A minibinder for a DUF58 domain-containing protein

The target was a DUF58 domain-containing protein from Burkholderiales. Its binding site lay mainly on two helices, one near each end of the sequence.

Target sequence: MPDRPGALPGEPQLRAFAGVAAQLLAERLPRAPGAQGLTRRAGVGLQHLDHRDYVPGDEVRHIDWRQSARAQRPIMRQFEAESVSDWHLVLDASSSMAALDAAHWQAARCMAAGLAYALLQAGHRVGLVVVGARVLAQCPRGRGQHHYAALARLLASLQPAPRGERTELGACGRHLHGASSVFVLSDFLSDGGVQRDLTALLQQGAALHAVQLRSADETRLALRGELDLLDMETGQRRPAWVDEAALAGAAGERQAQAERLRAFCARSGIAFTDWDTAHAWQRTLLDHLLRARRHL

The starting binder, 87 residues long: SSSLRVDREVPEAYRRIAREVKRIGGALRIRHRGRTYSLVPLDDGEVFALIEDSREPPALNLEEVEVEVLGNPSEESSAEVYAKLRR

Computed backbone of the complex, before any changes:
């Protein structure tokens, strides 16, 4: 039975996804050199990382006796503490996200809900900011299942921005201070400035994730004939004849833009996924997390 | 870890597990010979497998697996699912 239009995933679907995804999210990075002091305290779900010499004051139950015998001195197991980290989700509310029966808007909200649920299940703090020409709504970072309810309420109540407003992803910068990871959901169709906006987000110092939404079915669903085309960024209208050749050309331009964005993200260390929303959000998000984990 | 869609190109054991995943509407974690496999239902009606430390779906012996139900909306226990899986 299909859910109501605009519904977020139900709790059973969220639990099933989080049951798999939370472990991926808990097995995050080896710490950079110099960050070891932050993780000397024991944490739940510690992972073995590396070894170092014993020093007085270390807990003897963490000695790696096999390595100690080999080295002829006490060697400590190093642990990557399961880090509580601060995630911030950034949701593009541009009017283009609501095009074609709001498929992208619905898909983005579903992925945001699923990711938020899984991150909270994994013990992280999660916040949300919704961006159009400016920050339109936000939920500060919080923990736990009760916080999921606040995030879900915001996601369920959101409306896309009015037509003619350009999205300024960089406008959310001050809301992202302190985040260790930032996850951006957008079709990235703003003319000009996408790379500038992403660069500004990188300057926050967080690990940046970007998922670009698009639909392979856009050409099939597109209107044809003599149309009054609206520029979603400027609000200007122009008459045009739209046929199969025009639609194919537009699709080619969108594909080229996506390839340029992917290359930019690769050069910039942004974990990037191009999401055809005909594919389930669960699959796309799991694939994205697996790829991001490998690059770390 | 790797991932794959469970279709007719994978060993039958995975397809049997996927049928149980679809039936219960919940994810299954499978442990076999020290490896972990997780299968999750997708919104499009298919099942996605996450396979720890493997690029290929290795053979599973369903009589040797341990099964854990994750996020189960159907209230079936892991033991009940395992019994049906072994039939």
């Amino acid at each position: 039975m299909p859910d109501r239009p605009g519904a977020l995933p139900g709790e059973p679907q969220l639990r099933a996804f989080a049951g798999v995804a939370a472990q991926l999210l808990a097995e995050r990075l080896p710490r950079a050199p110099g960050a070891q002091g932050l993780t000397r305290r024991a944490g739940v779900g510690l992972q073995h990382l590396d070894h170092r010499d014993y020093v007085p004051g270390d807990e003897v139950r963490h000695i790696d006796w096999r390595q100690s015998a080999r080295a002829q001195r006490p060697i400590m197991r190093q642990f990557e503490a399961e880090s509580v980290s601060d995630w911030h989700l950034v949701l593009d509310a541009s009017s283009s996200m609501a095009a074609l029966d709001a498929a992208h808007w619905q898909a983005a909200r579903c992925m945001a809900a699923g990711l938020a649920y899984a991150l909270l299940q994994a013990g992280h703090r999660v916040g949300l900011v919704v961006v159009g020409a400016r920050v339109l709504a936000q939920c500060p970072r919080g923990r736990g299942q009760h916080h999921y309810a606040a995030l879900a309420r915001l996601l369920a109540s959101l409306q896309p921005a009015p037509r003619g407003e350009r999205t300024e992803l960089g406008a959310c910068g001050r809301h992202l201070h302190g985040a260790s990871s930032v996850f951006v959901l957008s079709d990235f169709l703003s003319d000009g400035g996408v790379q500038r906006d992403l660069t500004a987000l990188l300057q926050q110092g967080a690990a940046l994730h970007a998922v670009q939404l698009r639909s392979a079915d856009e050409t099939r669903l597109a209107l044809r004939g003599e149309l009054d085309l609206l520029d979603m960024e400027t609000g200007q209208r122009r008459p045009a004849w739209v046929d199969e050749a025009a639609l194919a050309g537009a699709a080619g331009e969108r594909q080229a833009q996506a390839e340029r964005l992917r290359a930019f993200c690769a050069r910039s260390g942004i974990a990037f996924t191009d999401w055809d929303t005909a594919h389930a959000w669960q699959r796309t998000l799991l694939d994205h997390l697996l790829r991001a984990r490998r690059h770390l | 870890s790797s991932s794959l869609r469970v279709d007719r190109e994978v060993p039958e054991a995975y397809r049997r597990i996927a049928r149980e995943v679809k039936r219960i509407g919940g994810a299954l974690r499978i442990r076999h010979r020290g490896r972990t496999y997780s299968l999750v239902p997708l919104d499009d009606g298919e099942v996605f497998a996450l396979i720890e430390d493997s690029r290929e779906p290795p053979a599973l012996n369903l009589e040797e697996v341990e099964v854990e139900v994750l996020g189960n909306p159907s209230e079936e226990s892991s033991a009940e699912v395992y019994a049906k899986l072994r039939r």

Every structure here was a prediction, and every binding outcome was inferred from those predictions, with nothing measured.

At the start, binder strand residues A27, S38, V40, P41 and L70 lay against A16, G19 and V20 on the first of these target helices. Binder L42 and F48 met the second around R283, while L50 reached both. From a loop, binder D43 hydrogen-bonded to target W281 and Q282. Each round made one mutation in the reference, meaning the best design so far.

Round one tried S1D, which left predicted binding about the same. The serine had only grazed target L290, R293 and R294, and the aspartate made no lasting contact, so this end of the binder seemed to contribute little.

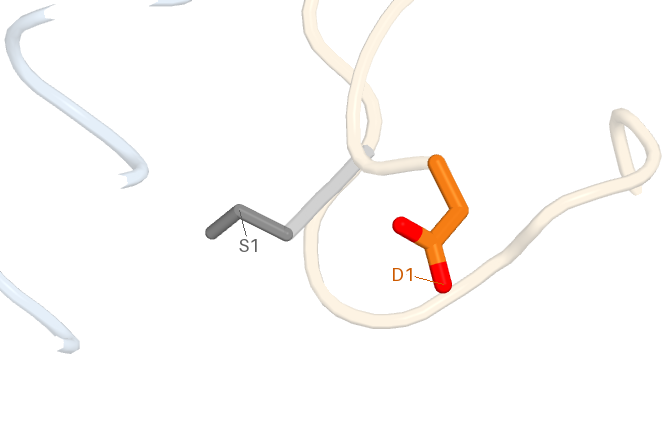
S1D, with the old side chain gray and the new one orange; target residues, blue in close-ups, were too distant to draw here. Each close-up shows one of several predicted models, with close polar atoms joined by dashes; the text goes by what most predictions agree on, which may be fewer bonds.

Round two, F48D, was predicted to weaken binding greatly. On the binder's fourth strand, the phenylalanine had rested against target R283, L286 and D287. With aspartate, the model could not place the binder reliably, probably because a short, charged group was a poor substitute for a broad nonpolar ring.

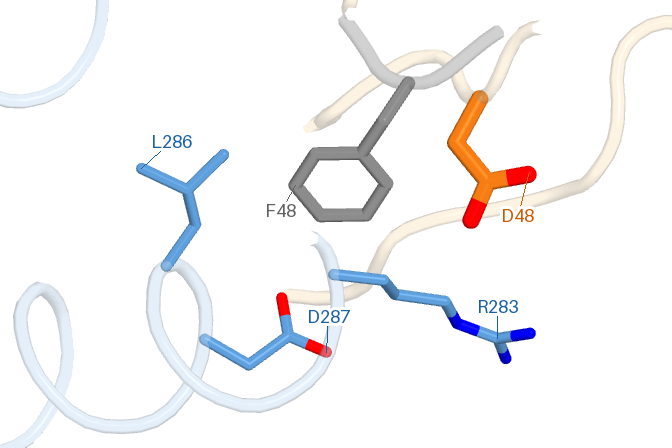
F48D beside target R283, L286 and D287.

In round three, R8V made the design less likely to bind, by the model. This loop arginine had no stable contact with the target, yet the valine variant's placement was uncertain. The contacts did not explain the loss.

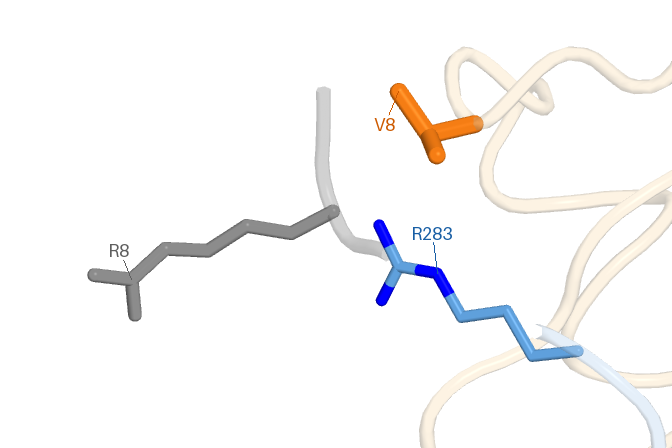
R8V overlaid on the earlier pose, with target R283.

Round four brought L70E, and predicted binding weakened. The leucine, on the fifth strand, had covered target G19, and the glutamate variant found no convincing position. Glycine leaves a helix surface open to close packing, and burying a charge there was probably costly.

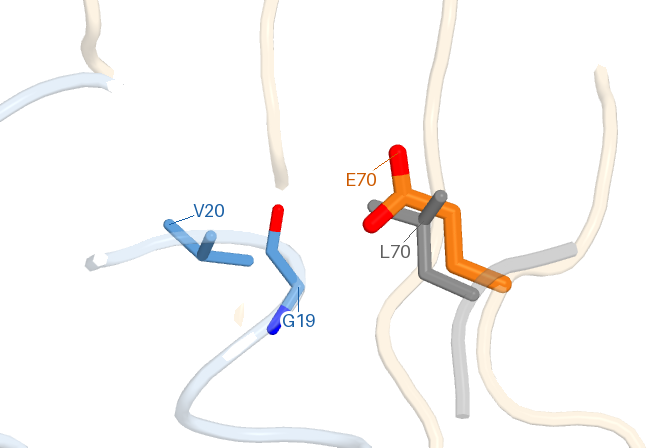
L70E overlaid on the earlier pose, with target G19 and V20.

I51N, in round five, made little difference to predicted binding. Although it sat next to binder L50 on the fourth strand, neither side chain engaged the target. Neighbors along a strand usually point opposite ways, which may explain the tolerance.

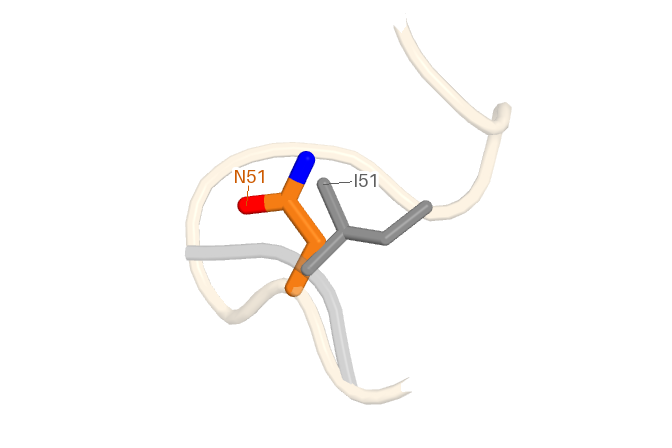
I51N, with no target residue near enough to draw.

Round six, V40L, was predicted to strengthen binding greatly. On the third strand, valine had touched only target V20, whereas leucine also reached A16, F17 and Q282. One extra carbon apparently let this nonpolar side chain span the two helices. The binder also shifted, bringing its L4 and E52 to target Q23, losing the hydrogen bond from its S3 to target D287, and moving its R5 away from the like-charged target R283. This variant became the reference.

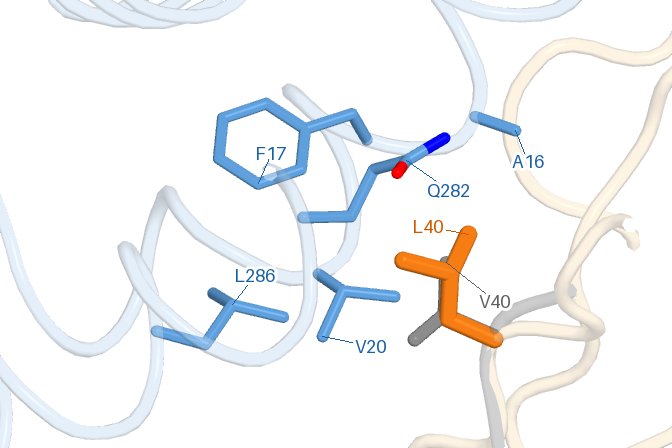
V40L among target A16, F17, V20, Q282 and L286.

With L50R in round seven, the model judged binding far less likely. The fourth-strand leucine had nestled against target L24. Arginine instead lay along target L286 and L290 and formed a salt bridge with D287, while the binder moved and its L40 lost target A16. The new charge pair apparently could not repay the disturbed packing on the first helix.

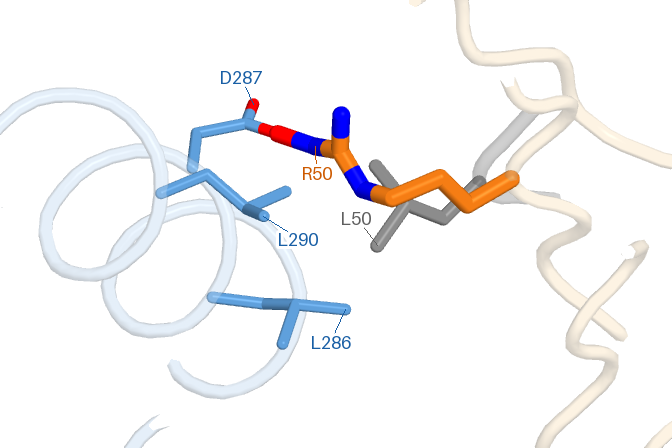
L50R with target L286, D287 and L290.

Round eight tested D43M, which sharply weakened predicted binding. In this reference, the loop aspartate only brushed target Q13. Methionine pressed against target Q13, W281 and Q282, but the pose changed, separating binder L40 from target A16 and binder L50 from target L24. Accommodating a longer side chain at the edge may have cost better contacts in the center.

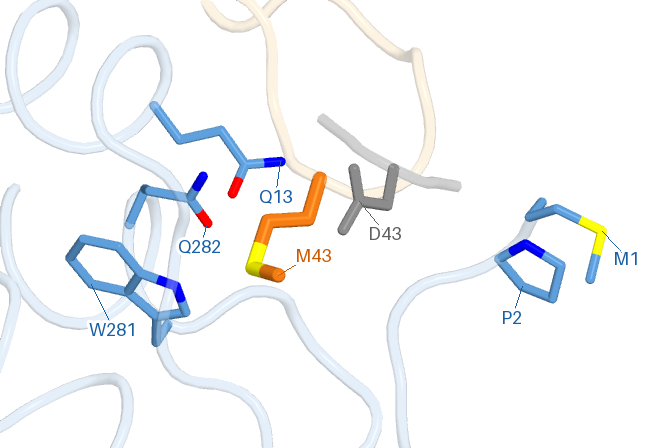
D43M with target M1, P2, Q13, W281 and Q282.

Round nine repeated F48D, now with L40 in place, and binding was predicted to be much weaker. The ring's packing against target R283 and L286 gave way to a salt bridge with R283. The binder shifted, and its R29 lost a hydrogen bond to the backbone of target G19. Position 48 seemed to need nonpolar surface more than a complementary charge.

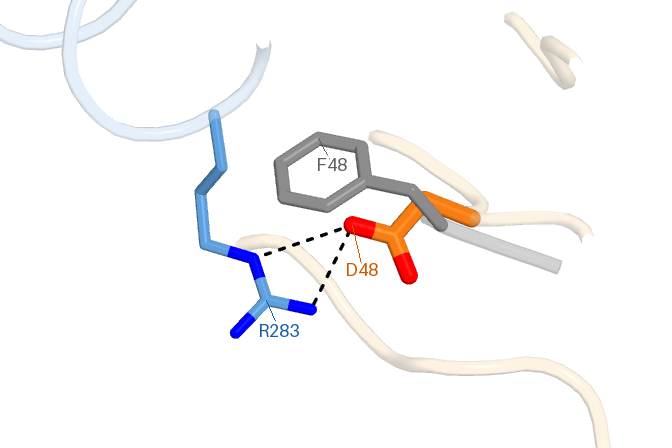
F48D beside target R283.

In round ten, D43F left the design far less likely to bind, by the model. Where aspartate had skimmed target Q13, phenylalanine gave no dependable pose. Together with the methionine result, this suggested that the loop position accepted large hydrophobic groups poorly.

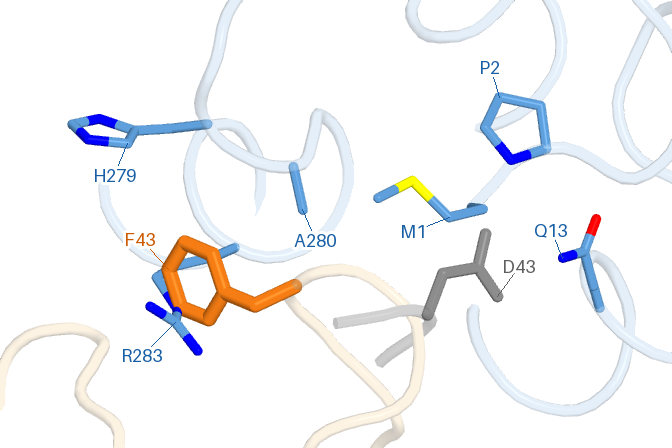
D43F overlaid on the earlier pose, with target M1, P2, Q13, H279, A280 and R283.

Round eleven introduced L70F, which was predicted to strengthen binding. Leucine had covered target G19 and V20, and phenylalanine added A16, plausibly because a flat ring suited a patch of small side chains. As the pose adjusted, binder S3 regained target D287 and binder L42 regained target A280, while binder L4 and E52 left target Q23. The reference now carried V40L+L70F.

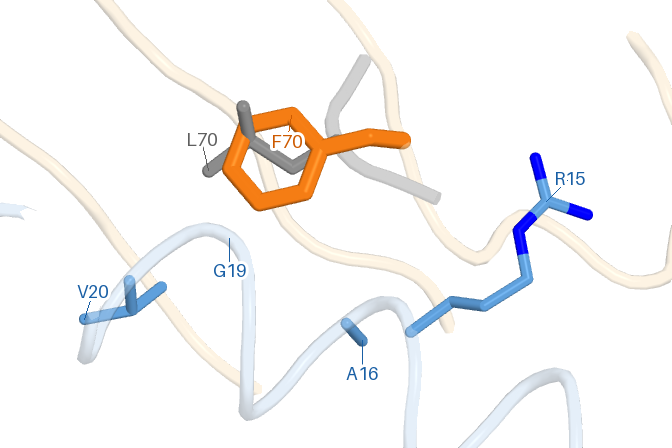
L70F with target R15, A16, G19 and V20.

E52P, in round twelve, made binding more likely, by the model. Neither the glutamate nor the proline held a contact with the target, and binder F70 actually lost target A16 and V20, so the contacts offered no explanation. Proline may have stiffened this binder loop in a useful shape. The mutation was carried forward into the reference.

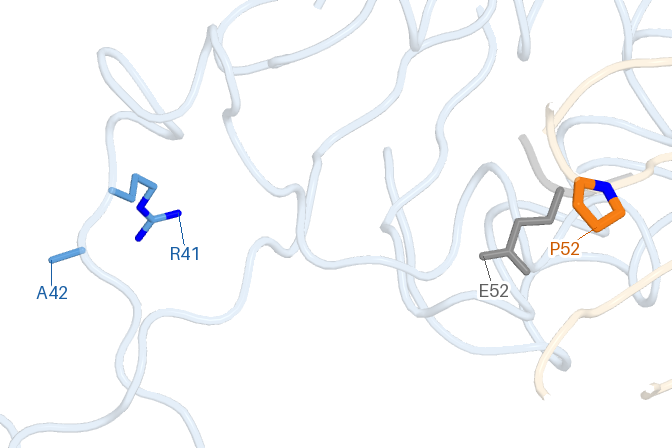
E52P with the target's R41 and A42.

Round thirteen tried F48A, and modelled binding weakened. Alanine made none of the ring's contacts with target R283 and L286. Binder L4 picked up target L286 and D287, and binder V6 met target R283, but these apparently fell short of replacing it. Losing the ring was thus unfavorable even with no charge introduced.

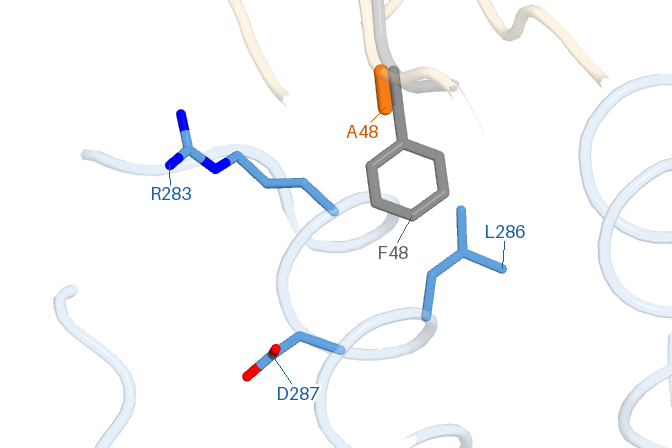
F48A beside target R283, L286 and D287.

In round fourteen, L42R was predicted to weaken binding severely. The third-strand leucine had fitted against target A280, Q282 and R283, and with arginine the binder had no reliable placement. Lost packing and a positive charge beside target R283 were both plausible causes.

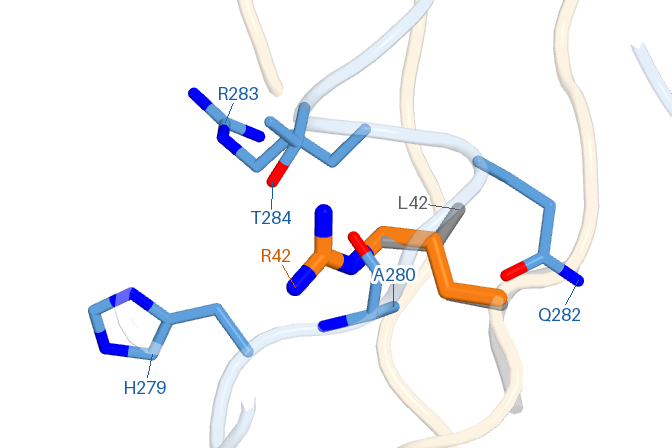
L42R overlaid on the earlier pose, with target H279, A280, Q282, R283 and T284.

Round fifteen, L40Y, made binding much less likely in the model. Tyrosine kept all of leucine's target partners and added L286, but binder L42 lost target A280 and Q282, and binder S3 lost its hydrogen bond. The space that suited leucine better than valine seemed too tight, or too nonpolar, for a ring bearing a hydroxyl.

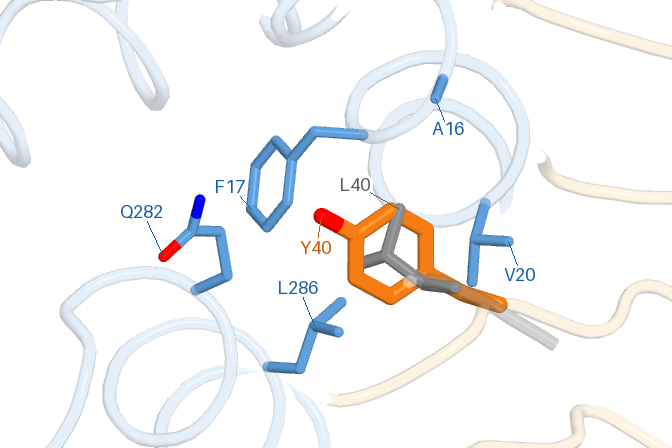
L40Y among target A16, F17, V20, Q282 and L286.

With D43G in round sixteen, predicted binding was essentially unchanged. In this reference the aspartate hydrogen-bonded to target W281 and Q282, and glycine gave up both bonds. They therefore looked dispensable, which supported bulk as the earlier trouble at this position. The reference kept D43.

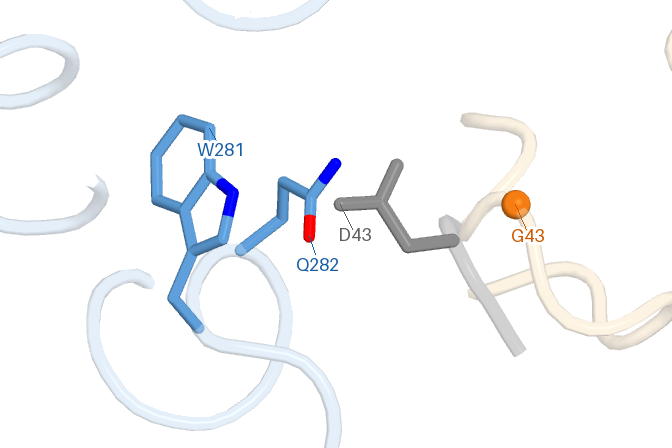
D43G with target W281 and Q282.

Round seventeen made R5K, and the predicted likelihood of binding held about level. On the first strand, both side chains offered a positive charge that scarcely reached target R283, so the chemistry changed little. The reference kept R5.

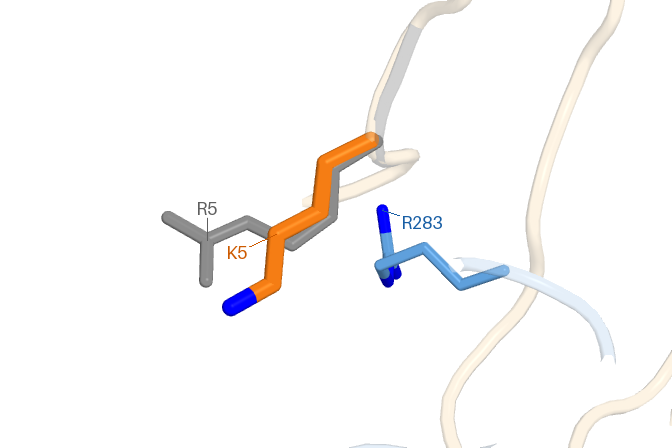
R5K near target R283.

The best design overall was therefore V40L+L70F+E52P. It had a confidently modelled interface and was predicted to be far more likely to bind than the start.

Its sequence: SSSLRVDREVPEAYRRIAREVKRIGGALRIRHRGRTYSLLPLDDGEVFALIPDSREPPALNLEEVEVEVFGNPSEESSAEVYAKLRR

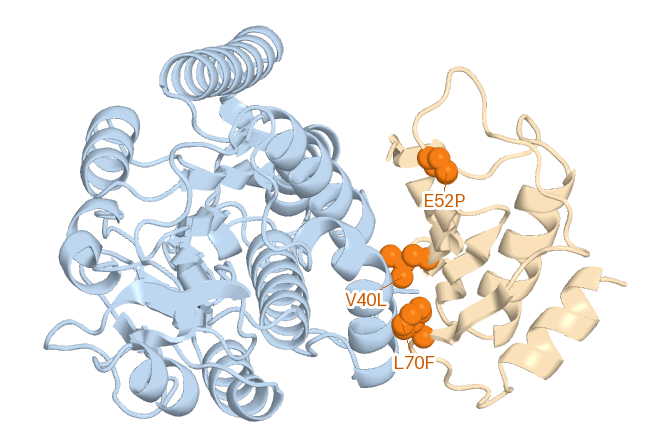
The whole final complex, with the target pale blue, the binder pale orange and the side chains of V40L+L70F+E52P as orange spheres.

For this target, the predictions favored well-fitted nonpolar side chains across both helices. At binder position 40 that meant leucine, which reached further than valine without tyrosine's bulk. Phenylalanine was preferred at 48, against target R283 and L286, and at 70, over target G19. Leucines were favored at 42, near target A280, and at 50, against target L24 and L290. Binder S3, R29 and S38 added hydrogen bonds whose worth was not tested separately, and proline at 52 helped without a steady contact of its own.

The predictions argued against the charges tried at binder positions 42, 48, 50 and 70, even where a salt bridge formed, and against shrinking 48 to alanine. At position 43 they favored staying small, with aspartate or glycine, and avoiding bulky hydrophobic side chains.